Substitutions in a nanobody designed against a minor tail protein

Target, minor tail protein: MAYQKSYRTVVPLEPGTDRDVALWLVRESFERKAEGDALVLVEFAHRDVDAADLPPKAEKQLGRPLTDFEFVEYTGVGRRAEAV

Starting nanobody (VHH): EVQLVESGGGLVQPGGSLTLSCAASGFTLSDYDMAWYRQAPGKKRELVAGISIFGSTYYMDSVKGRFTISRDNAKNSVYLQMNSLRAEDTAVYYCARISKNPRTPLLTLHWGQGTLVTVSS

Here is the predicted structure of the unmutated complex.
């Protein structure tokens, strides 16, 4: 049985933030979520996101101009390990 | 007040070993992801190793198998064991605390003052 689930988050990063640390920590977060769903994380990817594509409330929620940040979308896929 | 104090740096020959220590104060170590960064002269600061609150670890490719990060929450300290040292490992090494704001997904780093590691024959 091939059950799977997708995970997604968009993270604002201040300029100079080490993207390797963000990558490591978001991947671990997705691995924890997959484990809670009884799945194994098998795909993990990231891409830059333009501020123009963010929800209208993003600047208010951050409390700072969107131009202060770089935005990265992280996506992942958890899939059930083969049971047999 | 958050303080991170690195120690254990020094001069060592290629192939040698050093253990770096990071004494943390002003916060409970077990609540935070921790990392070691390094900066060589004229180079960007780079992530060397990390350890999460769940105990998972990260290593940059060039140090994997040679360096080991660990933490001792009872001593509020983080360590970096460095083995098989190479000239390219020469840098100032920094301990860093990684904070994540629960209301926004921002990452904030607090840095120590650094400890110099020189690998030279």
């Amino acid at each position: 049985m091939a059950y799977q689930k997708s995970y997604r988050t968009v993270v604002p990063l201040e300029p100079g933030t080490d993207r390797d640390v963000a990558l490591w920590l978001v991947r671990e977060s997705f691995e924890r979520k997959a484990e809670g769903d009884a799945l194994v994380l098998v795909e993990f990817a990231h891409r830059d996101v333009d501020a123009a594509d963010l929800p209208p409330k993003a600047e208010k929620q951050l409390g700072r101009p969107l131009t202060d940040f770089e935005f990265v979308e992280y996506t992942g896929v958890g899939r059930r390990a083969e049971a047999v | 007040e958050v303080q991170l104090v690195e120690s254990g740096g020094g001069l060592v020959q290629p192939g040698g070993s050093l253990t770096l220590s990071c004494a943390a104060s002003g916060f409970t170590l077990s609540d935070y992801d921790m990392a070691w960064y390094r900066q060589a002269p004229g180079k960007k600061r780079e992530l060397v190793a990390g350890i999460s609150i769940f105990g998972s670890t990260y290593y940059m490719d060039s140090v994997k198998g040679r360096f080991t990060i660990s933490r001792d929450n009872a001593k509020n300290s983080v360590y970096l064991q460095m083995n098989s040292l190479r000239a390219e490992d020469t840098a100032v090494y920094y301990c860093a605390r990684i904070s994540k704001n629960p209301r926004t997904p921002l990452l904030t780093l607090h840095w120590g003052q650094g400890t110099l590691v020189t690998v030279s024959s």

The site combined a helical surface of the target, from D20 to R32, with a strand around V11 and P12 and the nearby L62 and F69. The binder's CDR2 faced target W24, E28 and R32, its framework met D18, D20 and V21, and CDR3 covered a largely nonpolar patch. Numbering is sequential along each chain and follows no antibody scheme. All structures and binding effects were computed, not measured, and may be mistaken. Each candidate was made from, and compared with, the best design so far, called the baseline.

Due to S56T, Y58S and L107F, the predicted interaction was severely undermined. In the baseline, binder S56 hydrogen-bonded to target E28, Y58 lay against target W24, and L107 in CDR3 met target A22. The candidate could not be placed reliably. Removing the aromatic ring beside W24 may have hurt, but no substitution was isolated.

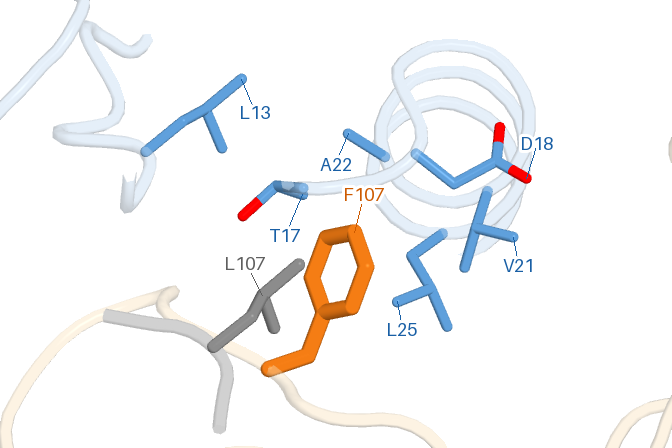
L107F, with the old side chain gray, the new one orange, and target residues including V21, A22 and L25 blue. Here and below, any dashes link polar atoms that lie close in one sampled model; the discussion ignores those that don't recur across predictions.

Under F54G and Y58Q, predicted affinity moved sharply downward. These CDR2 rings had rested against the target, F54 on E28 and R32 and Y58 on W24. No dependable binding mode remained, plausibly because glycine and glutamine could not replace their broad surfaces.

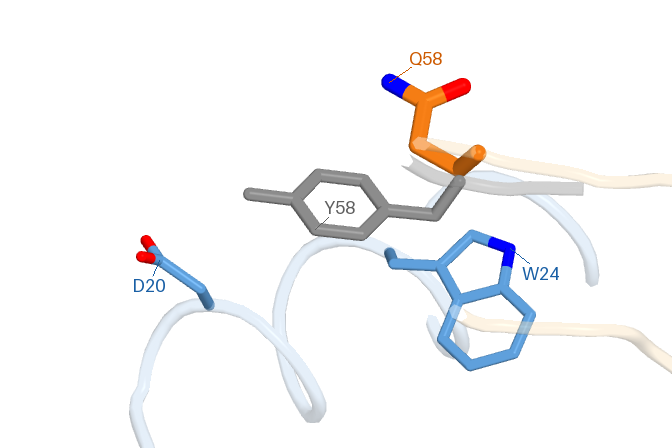
Y58Q, overlaid on the baseline pose, beside target D20 and W24.

F54V and L106F in the binder were expected to lower affinity. Valine shortened the side chain facing target E28 and R32, while phenylalanine enlarged the CDR3 residue touching target P12 and F69. Both positions stayed nonpolar, but the candidate's placement was uncertain and the cause unresolved.

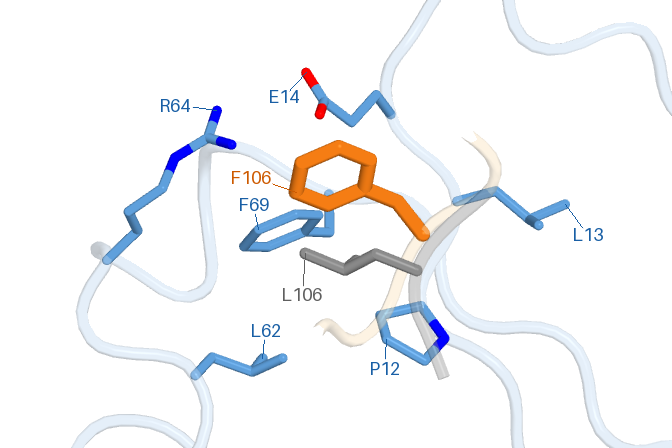
L106F, overlaid on the baseline pose, near target P12, E14 and F69.

Due to D33L and L107F, the modelled interaction was undermined. D33 in CDR1 had contacted target L25, and L107 target A22. Greater hydrophobic bulk might seem to suit such partners, yet no trustworthy complex emerged, and the earlier contacts did not explain the loss.

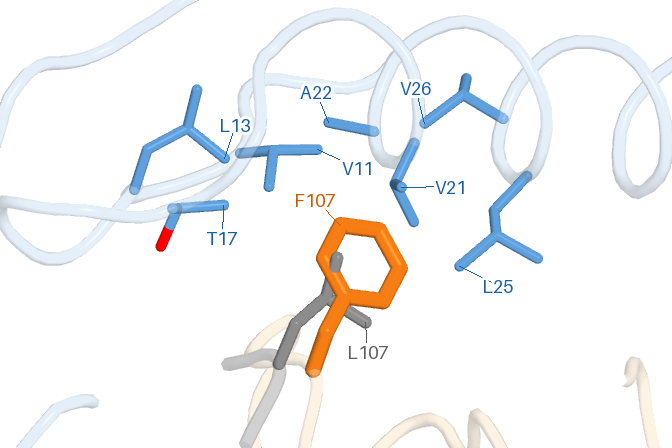
L107F among target V11, V21, A22 and L25.

Under S30A and T104I, computed affinity moved downward. S30 in CDR1 had no persistent target contact, whereas T104 in CDR3 leaned on target L62. Each substitution removed a hydroxyl group, but without a reliable pose their effects could not be traced.

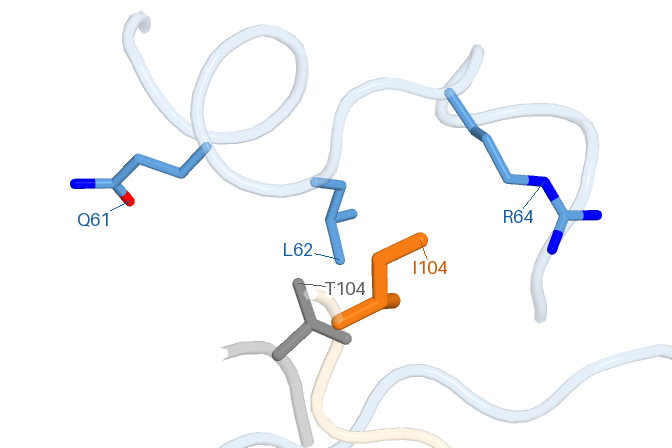
T104I near target Q61, L62 and R64.

M34A in the binder was expected to leave affinity essentially intact. This CDR1 position only grazed target W24 with either side chain. Elsewhere, binder S52 gained packing against target E28 and L107 against target L25, while framework L47 lost its backbone hydrogen bond to target D18. These shifts may have offset one another, and M34A was not retained.

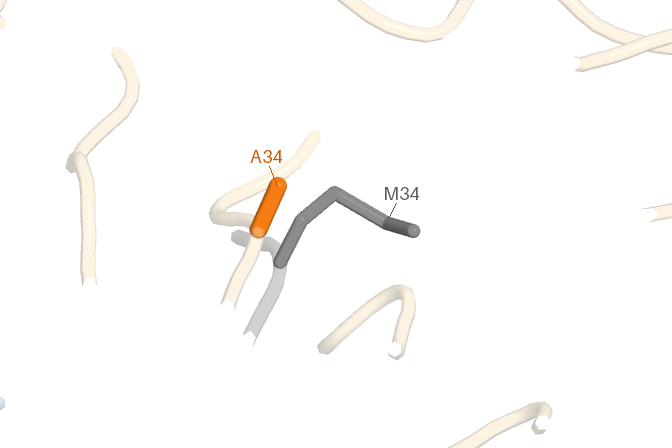
M34A, with no target residue close enough to be drawn.

Due to D33T, F54W and I98K, the predicted interaction was weakened. Binder D33 and I98 had shared target L25, I98 also touched target V21, and F54 met target E28 and R32. The new contacts were uncertain. A charged lysine in CDR3 facing nonpolar residues was one possible cause, the bulkier tryptophan another.

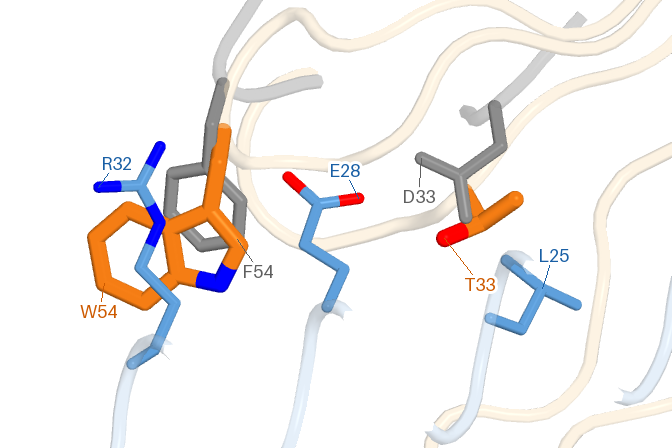
F54W and D33T near target L25, E28 and R32.

Under D33L and S52Y, modelled affinity fell steeply. The small S52 of CDR2 had hydrogen-bonded to target E28, and D33 had touched target L25. No convincing pose was found. Tyrosine probably could not put its hydroxyl where serine had, although D33L may also have contributed.

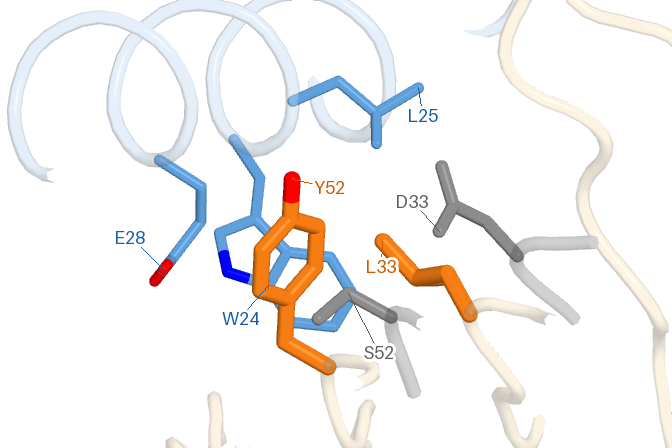
S52Y and D33L beside target W24, L25 and E28.

G50N and L106E in the binder were expected to lower affinity greatly. G50 in CDR2 had skimmed target W24, and L106 had covered target P12 and F69. The candidate had no well-defined placement. Asparagine may have crowded the interface, while glutamate brought a charge to a nonpolar patch near the acidic target E14.

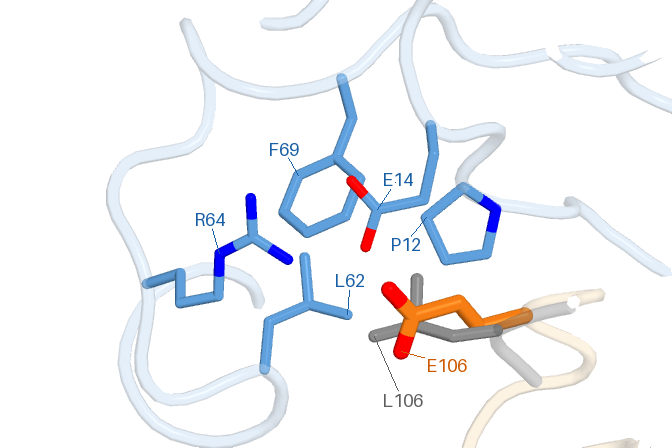
L106E near target P12, E14 and F69.

Due to G50H alone, the computed interaction was badly undermined. An imidazole ring replaced the glycine hydrogen at the edge of target W24, and the binder no longer docked reliably. Glycine's contact had been marginal, so its value probably lay in its small size or backbone freedom.

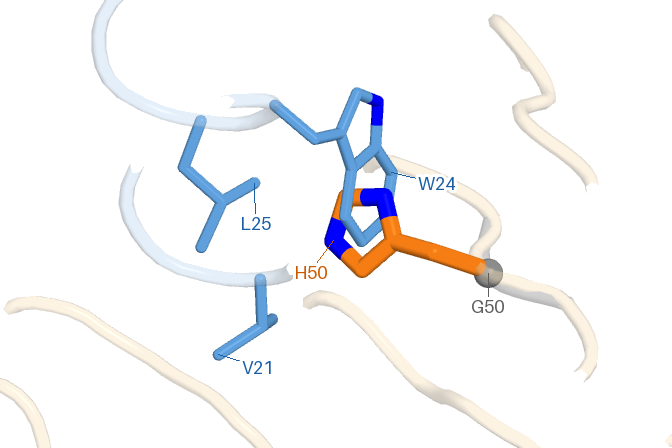
G50H, overlaid on the baseline pose, near target V21, W24 and L25.

Under I51P and F54N, predicted affinity moved far downward. Binder I51 had only brushed target W24, whereas F54 had lain across target E28 and R32. The resulting geometry was uncertain. Proline could have distorted the CDR2 backbone, and asparagine gave up the aromatic surface.

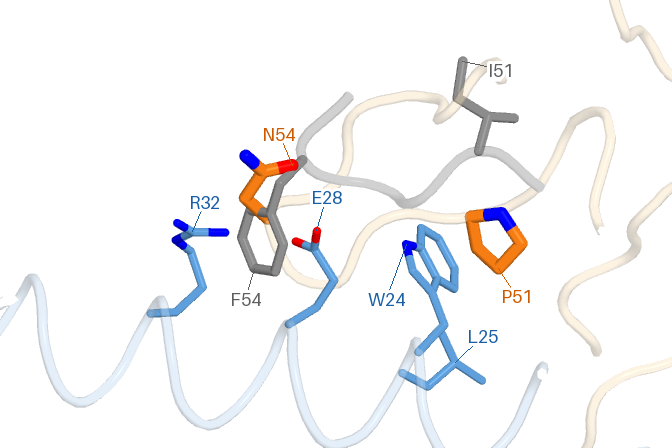
F54N and I51P near target W24, L25, E28 and R32.

P105N in the binder was expected to raise affinity greatly. The CDR3 proline had rested on V11 and P12 of the target strand. Asparagine kept the V11 contact and formed hydrogen bonds to target T9 and the backbone of V10. Its amide offered polar pairing that proline could not, which likely explained the gain. This candidate became the baseline.

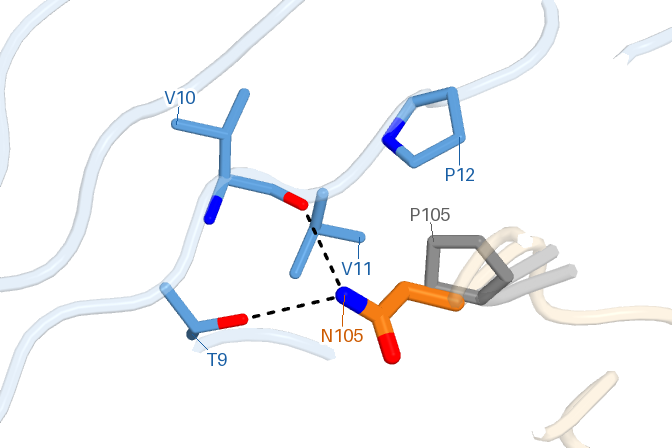
P105N beside target T9, V10, V11 and P12.

Due to K100R, L106Y and L107F, all in CDR3, the predicted interaction was reinforced. Y106 preserved leucine's contacts with target P12 and F69 and added a hydrogen bond to E14. F107 reached beyond target A22 to V11 and L25. R100 made only glancing contact with target T9, L25, V26 and S29, where lysine had made no steady contact. Binder Y58 also gained a hydrogen bond to target D20 and T104 met target Q61, while framework Y37 lost contact with target D18.

The aromatic rings plausibly filled the space between strand and helix better, but the credit could not be divided, and L107F had earlier appeared in unfavorable combinations. All three substitutions were carried forward.

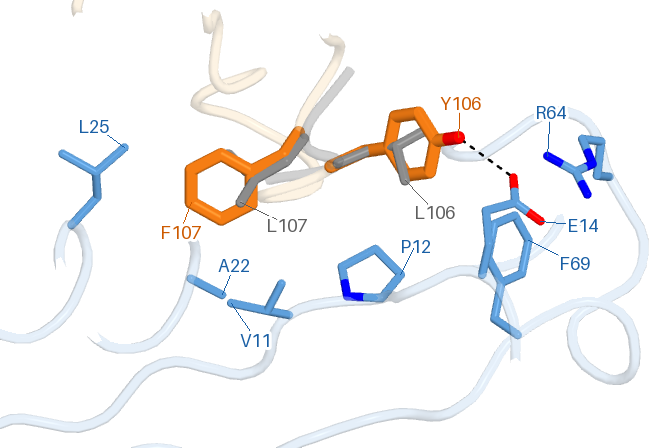
L106Y and L107F among target V11, P12, E14, A22, L25 and F69.

Under F54K, Y58W and N105F, computed affinity dropped sharply. K54 lost the ring's contact with target R32, whose positive charge it shared, and scarcely reached E28. W58 lay against target D20 and W24 but lacked tyrosine's hydrogen bond to D20. F105 lost the hydrogen bonds to target T9 and V10 and merely skimmed the strand. Any of these losses could have mattered, and the baseline was kept.

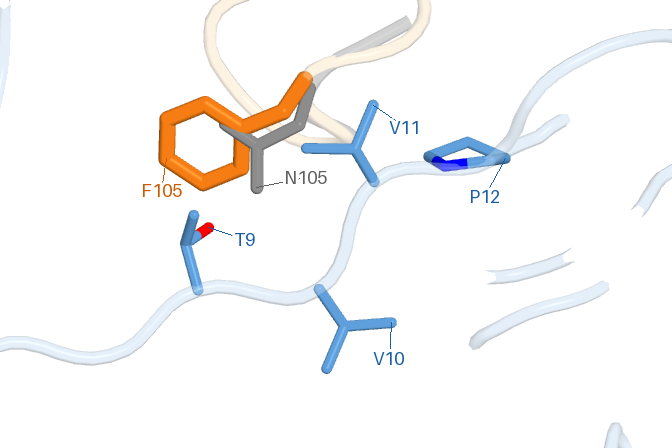
N105F beside target T9, V10, V11 and P12.

I51V and L109F in the binder were expected to raise affinity. V51, like isoleucine, hardly touched target W24. In CDR3, F109 settled against target V21, whereas leucine had lacked a stable partner. Binder F54 also regained contact with target E28, and S56 added a hydrogen bond to target W24. The new nonpolar contact was a plausible cause, though a subtle adjustment of CDR2 could not be excluded. Both substitutions entered the baseline.

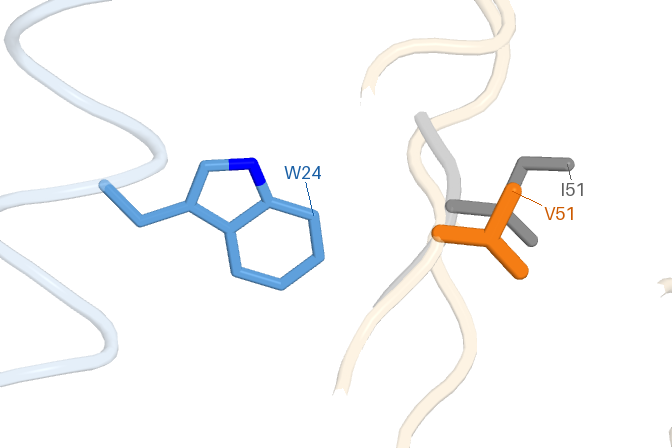
I51V near target W24.

Due to G50D, the modelled interaction was severely undermined. A carboxylate was added where glycine had just reached target W24, and no credible complex was obtained. Together with the histidine and asparagine results, this suggested little tolerance for a larger side chain at binder position 50.

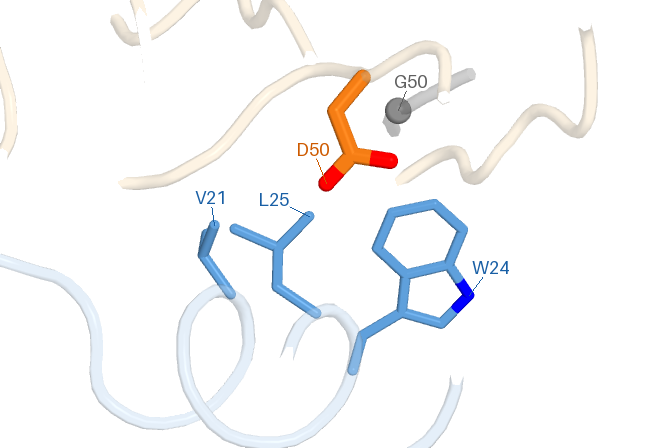
G50D near target V21, W24 and L25.

The best design carried I51V, K100R, P105N, L106Y, L107F and L109F. Its interface was modelled with confidence, and it was predicted to bind far better than the starting nanobody.

Final sequence: EVQLVESGGGLVQPGGSLTLSCAASGFTLSDYDMAWYRQAPGKKRELVAGVSIFGSTYYMDSVKGRFTISRDNAKNSVYLQMNSLRAEDTAVYYCARISRNPRTNYFTFHWGQGTLVTVSS

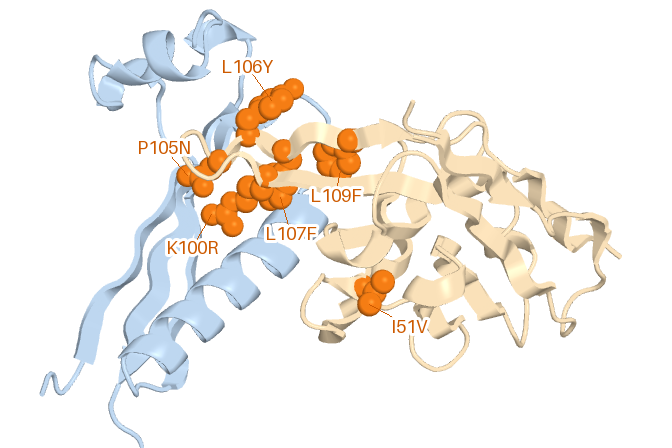
The final complex, with the target pale blue, the binder pale orange and side chains that differ from the start as orange spheres.

The predictions favored a CDR3 that combined polar pairing along the target strand with aromatic coverage beside it. The clearest preference was asparagine at binder position 105, which in the final model bonded to the backbone of target V10 and lay against T9 and V11. Supported only in combination were tyrosine at 106 for target P12, E14 and F69, phenylalanine at 107 for target V11, A22 and L25, and phenylalanine at 109 for target V21. Binder R103 and T104 met target Q61, with T104 also touching L62.

On the helical surface, the favored design retained small hydroxyl residues at binder positions 52 and 56 for target E28, phenylalanine at 54 for target E28 and R32, and tyrosine at 58 for target D20 and W24. Binder D33 stayed against target L25, and framework L47 against target D18, D20 and V21. The predictions argued most directly against replacing binder G50 with a larger polar residue. Less conclusively, because the substitutions came in groups, they disfavored replacing D33 or the CDR2 aromatics, adding bulk at 52, placing proline at 51, or introducing charge at 98 or 106.